User: The target is an HdeA/HdeB family protein from Gammaproteobacteria. Its largely helical site mixes charged and nonpolar groups, so a binder must cover greasy surface while compensating the charges it shields from water.

Target: MKRLTISMLALLAAGPAFAQPPLNTCEDIPELATLVMSRRQVNYDVMLMINYMNSEYSDYPELMTWAQAMIDMAYTQPMPEDPEMRQKQLEDFVKLWQDRCEAKHS

Starting minibinder: MTEKEKLRKEIRKIRLEALKIVQPLKTEVEENAPKEKRDEIINAILDIYFGILKPLFELRKEVDKIDD

Predicted complex (target, then binder):
Amino acid sequence: MKRLTISMLALLAAGPAFAQPPLNTCEDIPELATLVMSRRQVNYDVMLMINYMNSEYSDYPELMTWAQAMIDMAYTQPMPEDPEMRQKQLEDFVKLWQDRCEAKHS
Amino acid sequence: MTEKEKLRKEIRKIRLEALKIVQPLKTEVEENAPKEKRDEIINAILDIYFGILKPLFELRKEVDKIDD
């Protein structure tokens, strides 16, 4: 049995950790991550979300790169029905992106 | 602390206070609003929050022009 031919799925789990450029400061991340995940949690259309971010953040291209990465991650996550689980999902998402930004900021 | 840094700190404080209002409102709507209206109401709350963030980003850009 050659199950090893299917091991290509393991490569999808190793996505690039440093695709986004460094930001001068991470102070915008909590608000941006909150907005992105909150929109995801109400099934806001992903293309409308992208267009909205492009329209509102056109003067901030580095931050827009971070916003796109957040949108990609948020819209691949399952949506819990329980409000308490949604709050935890939101808090975890914000912490993750803050940690990612801080790892690149220094 | 420079005047630029102080003003940036005050702008950030306003952004964080607005965020503290949005999160409990979202939770209250999820728990108490009619199920068929929840997404619409939360989207309206988020639209208001974006409307706050945009001018604060513009204000911070003007603050960044201040000479230290």
């Amino acid at each position: 049995m050659k199950r090893l031919t299917i091991s290509m799925l393991a490569l999808l789990a190793a996505g690039p950790a440093f695709a986004q450029p460094p930001l001068n400061t991470c102070e915008d991340i909590p608000e941006l991550a909150t907005l992105v995940m909150s929109r995801r949690q109400v099934n806001y259309d992903v293309m409308l979300m992208i267009n909205y971010m492009n329209s509102e953040y056109s003067d901030y291209p580095e931050l827009m790169t971070w916003a796109q990465a957040m949108i990609d991650m948020a819209y691949t996550q399952p949506m819990p029905e329980d409000p308490e689980m949604r709050q935890k999902q939101l808090e975890d998402f914000v912490k993750l992106w803050q940690d990612r930004c801080e790892a690149k900021h220094s | 602390m420079t005047e630029k840094e102080k003003l940036r700190k005050e702008i950030r404080k306003i952004r964080l206070e607005a965020l503290k209002i949005v999160q409990p409102l979202k939770t209250e709507v999820e728990e108490n609003a009619p199920k068929e209206k929840r997404d619409e109401i939360i989207n309206a709350i988020l639209d208001i929050y974006f409307g706050i963030l945009k001018p604060l980003f513009e204000l911070r850009k003007e603050v960044d022009k201040i000479d230290d």

How does this 68-residue design meet that problem?

Reply: Binder helix 1 presents arginines to target E27, D28 and E31, while helix 2 runs from target V42 past R39 to Y60. All structures and effects on binding here are computed, and none has been tested experimentally.

User: What does the binder edit L46K do?

Reply: This candidate comes out behind the start in the prediction. On helix 2, L46 rests against target S38 and R39. The lysine version cannot be placed reliably, though a positive charge beside R39 is a plausible liability.

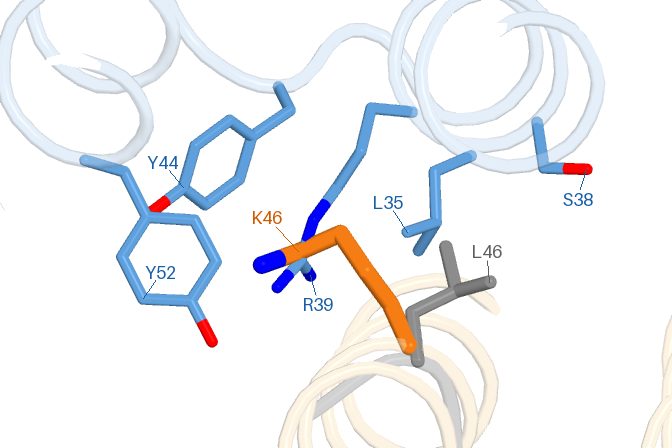
L46K is overlaid on the earlier pose, with the old side chain gray, the new one orange, and target residues including S38 and R39 blue. Dashes in these pictures mark polar contacts in a single prediction; the text counts only contacts that most of the models share.

User: And D47S?

Reply: It is predicted to be neutral, so the start remains the running best. The salt bridge from helix 2 to target R39 becomes a hydrogen bond, suggesting that an uncharged polar partner suffices here.

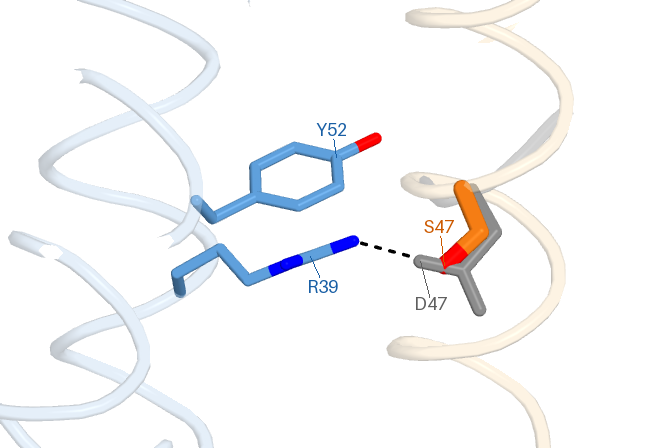
D47S is shown with target R39 and Y52.

User: What about E30N?

Reply: The edit is computed to be unfavorable. E30, on helix 1, only grazes target Q41, P83 and R86, and the asparagine candidate has no dependable placement. Losing negative charge near R86 may matter.

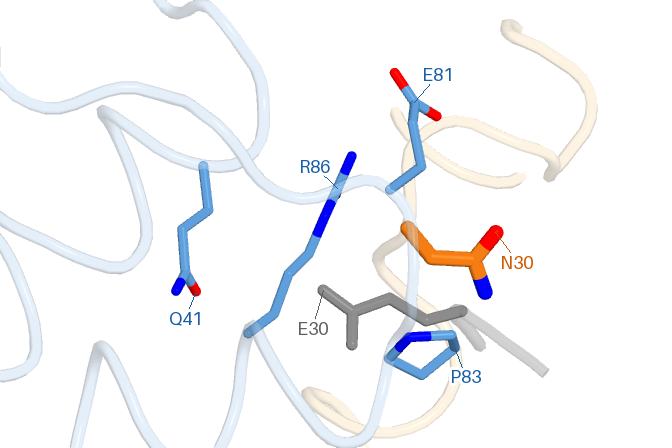
E30N is overlaid on the earlier pose near target Q41, P83 and R86.

User: How does E31Q fare?

Reply: It comes out level in the prediction and is not kept. Glutamine on helix 1 settles against target P83, which the glutamate merely brushes, while binder Y49 loses its packing with target L35.

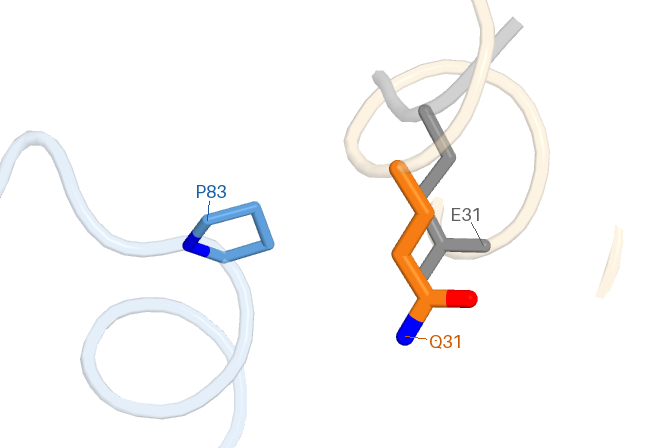
E31Q appears beside target P83.

User: What happens with F50Y?

Reply: The modelled interface improves, making this the running best. F50, on helix 2, lies against target L35 and Y52. Tyrosine keeps Y52 and trades L35 for packing and a hydrogen bond with target E56, so its hydroxyl seems to suit these partly polar surroundings.

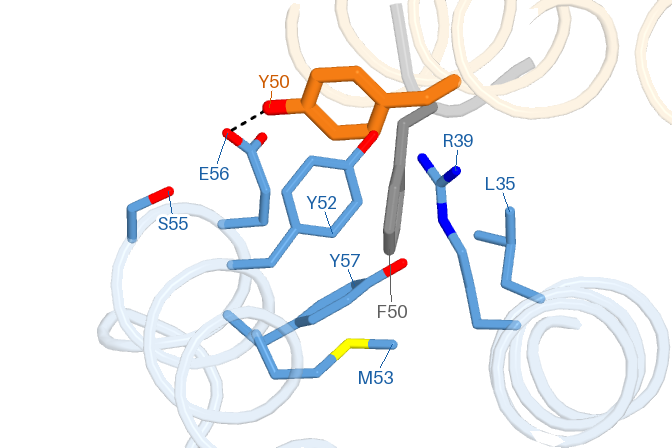
F50Y is shown among target residues including L35, Y52 and E56.

User: And adding T27A?

Reply: This is predicted to be beneficial and is carried forward. Alanine gives up threonine's hydrogen bond to target Q87 and scarcely reaches that residue, while binder Q23 gains a hydrogen bond to target T34. A smaller side chain may let helix 1 seat better.

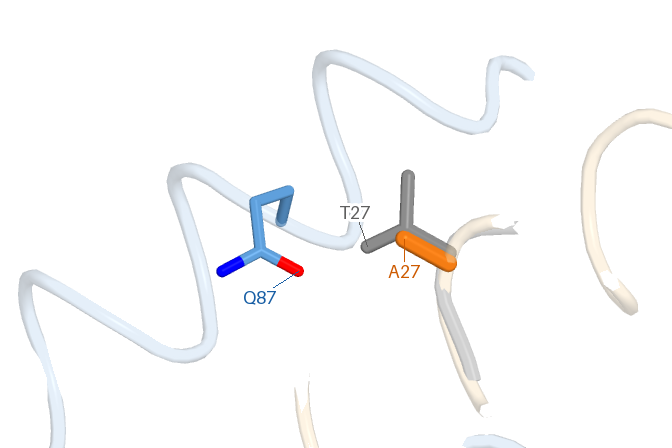
T27A appears beside target Q87.

User: What does K54E do?

Reply: The candidate is expected to be a much weaker binder than the running best. K54, on helix 2, forms a salt bridge with target E56. Glutamate still lies against E56, presumably turning attraction into repulsion.

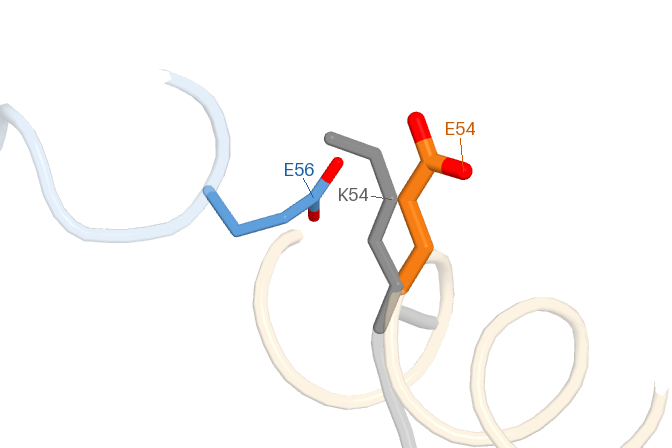
K54E is shown with target E56.

User: How about R60W?

Reply: The modelled interface deteriorates sharply. R60, on helix 2, pairs with both target E27 and D28, whereas tryptophan leans on target Y60. Binder R8 also loses its bridge to E27. Binder R12 picks up both acids, but apparently neither that nor the aromatic contact compensates.

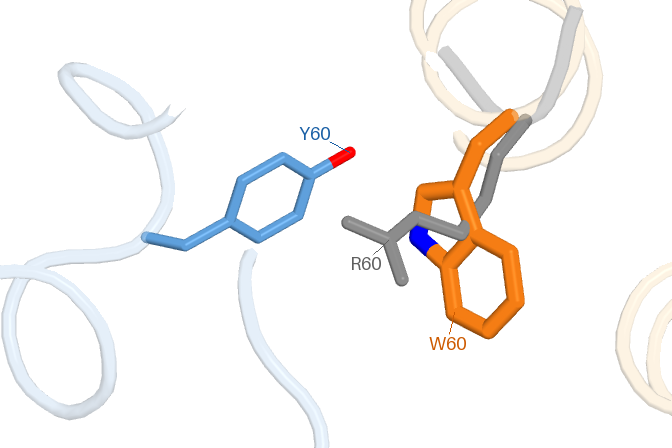
R60W appears near target Y60, with the old binder overlaid on the new pose.

User: What about Q23L with E36G?

Reply: Together they come out ahead in the prediction and join the running best. On helix 1, leucine replaces a hydrogen bond to target T34 with glancing contact at T34 and L90. Position 36, on helix 2, has no lasting target contact either way. These contacts leave the gain unexplained, and neither edit can be credited alone.

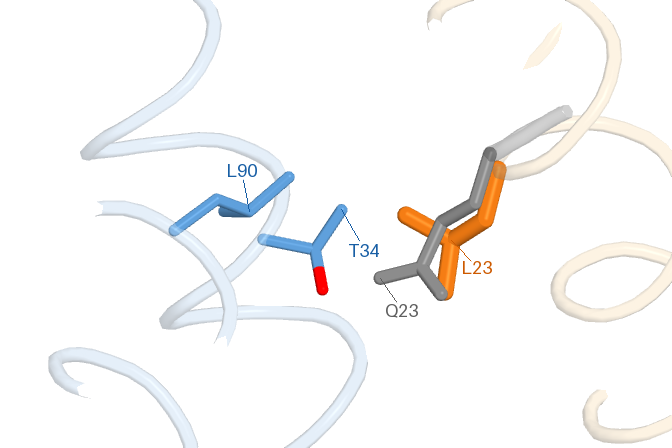
Q23L is shown with target T34 and L90.

User: And I48A?

Reply: It is predicted to be deleterious. Neither side chain at this helix 2 position holds a target contact, so the interface offers no explanation. Isoleucine may support the binder's own fold.

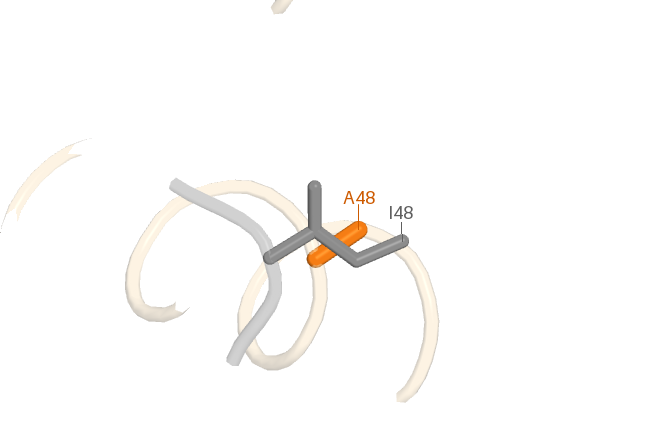
I48A is shown with no target residue close enough to draw.

User: How do A27I and D64F fare together?

Reply: They come out far behind in the prediction. Isoleucine presses on target Q87, which alanine only skims, and position 64 on helix 2 loses a faint contact with target L23. The binder shifts, and its R15 loses a salt bridge to target D28. Bulk at 27 could be responsible, but the edits are not tested separately.

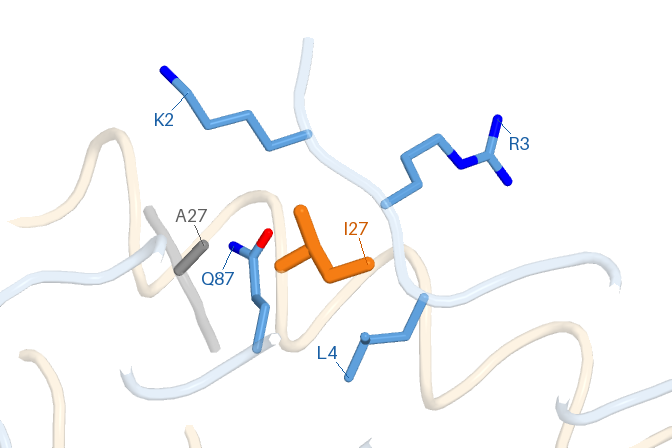
A27I appears with target K2, R3, L4 and Q87.

User: What does Y50E do?

Reply: It is computed to be favorable and becomes part of the running best. Glutamate keeps tyrosine's contact with target Y52, reaches target L35 and forms a salt bridge with target R39. Its methylene groups seem to supply enough packing while its carboxylate complements the arginine. Binder L46 also gains contact with L35.

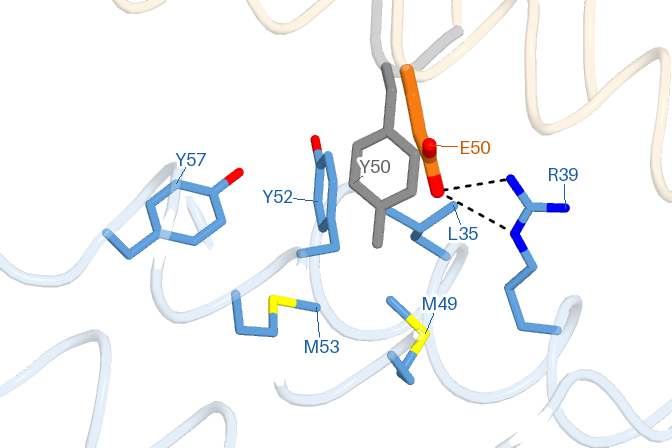
Y50E is shown among target residues including L35, R39 and Y52.

User: And K26R?

Reply: A weaker binder is expected. K26, on helix 1, lies along target S38 and L90 and hydrogen-bonds to Q41. Arginine adds hydrogen bonds to target S38 and Q87, but binder A27 and E30 lose packing against target Q87, P83 and R86. The larger group may cost its neighbors more than it contributes.

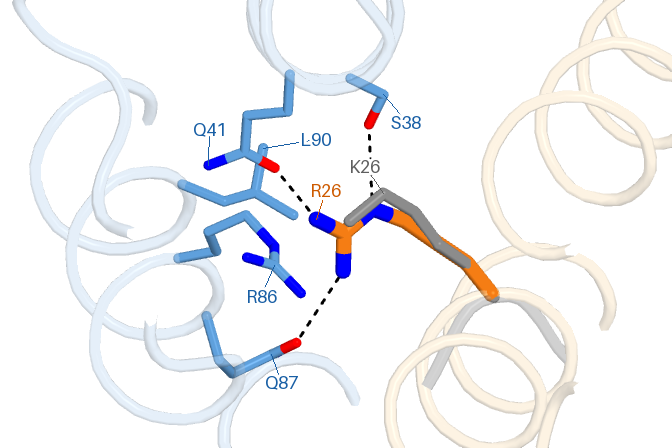
K26R appears with target S38, Q41, Q87 and L90, the old binder overlaid on the new pose.

User: What about L16T?

Reply: The prediction is essentially unchanged, and leucine stays. Either side chain on helix 1 only brushes target E31, suggesting a peripheral position.

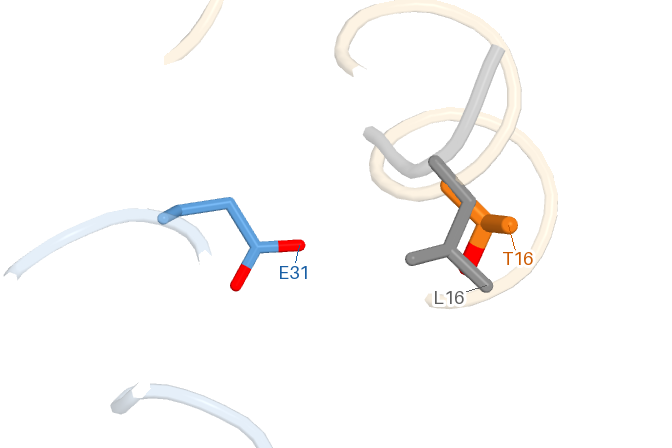
L16T is shown beside target E31.

User: How does R8Q fare?

Reply: The modelled interface deteriorates. R8, early in helix 1, forms a salt bridge with target E27, while glutamine finds no steady partner. Binder R15 loses its bridge to E27 as well. This acidic patch seems to need arginine's charge and reach.

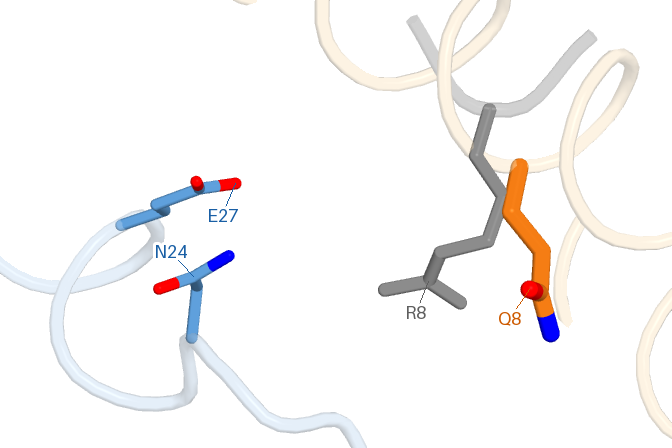
R8Q appears with target N24 and E27.

User: What happens with E30R?

Reply: It is computed to be strongly unfavorable. In the running best, E30 nestles against target P83 and R86 and hydrogen-bonds to Q87. Arginine retains only P83, and binder K26 trades its hydrogen bond with target Q41 for one with S38. Repulsion from R86 is a likely contributor.

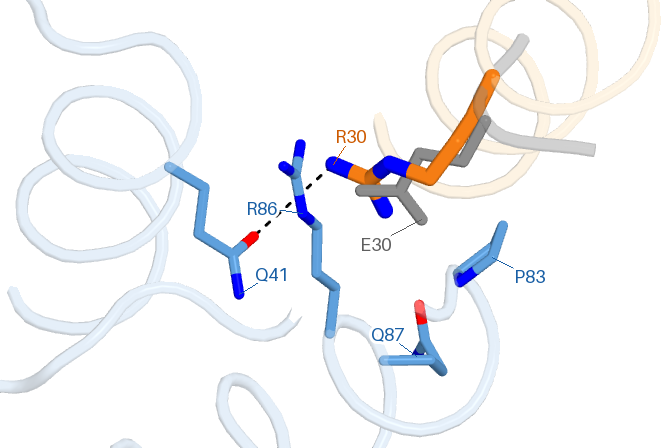
E30R is shown with target P83, R86 and Q87.

User: And E30L with N43S?

Reply: The pair is predicted to be highly deleterious. Leucine keeps contact with target P83 and R86 but loses the Q87 hydrogen bond. On helix 2, serine preserves asparagine's backbone hydrogen bond with target R39, losing the other bond to R39 and the packing with target V42. The cost cannot be divided between them, although every candidate lacking the acid at 30 falls behind.

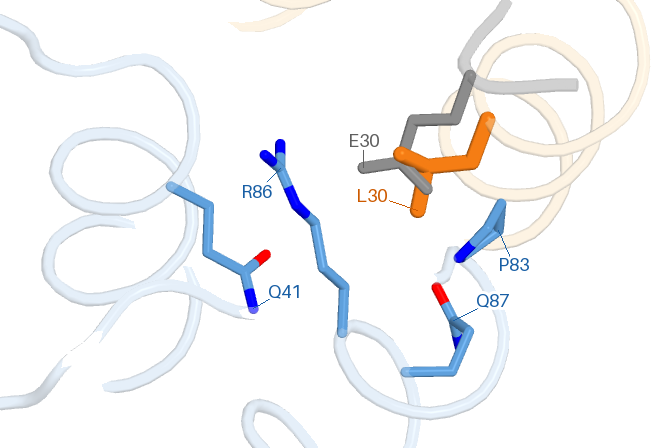
E30L appears with target P83, R86 and Q87.

User: Which design is best overall?

Reply: The one carrying Q23L, T27A, E36G and F50E, the last reached through tyrosine. It comes out far ahead of the start in the prediction, with a confidently modelled interface.

Final minibinder: MTEKEKLRKEIRKIRLEALKIVLPLKAEVEENAPKGKRDEIINAILDIYEGILKPLFELRKEVDKIDD

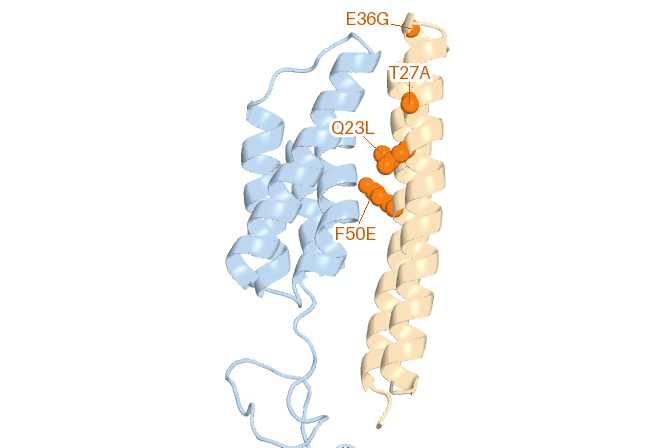
The final complex shows the target in pale blue and the binder in pale orange, with side chains that differ from the start as orange spheres.

User: What does this target want from a binder?

Reply: The predictions favor charges matched patch by patch. Binder R8, R12, R15 and R60 meet target E27, D28 and E31, and binder K54 pairs with target E56. Glutamate is preferred at binder 30, near target R86, and at 50, near target R39, while 47 accepts aspartate or serine.

Between those patches, the favored design uses binder L19, I42, L46 and F57 for nonpolar packing, K26 and N43 for hydrogen bonds, and a small alanine at 27. It also retains I48 away from the interface.

The predictions argue against removing the charge at binder 8, 30 or 60, reversing it at 30 or 54, placing lysine at 46, trimming 48 to alanine, or enlarging 26 to arginine.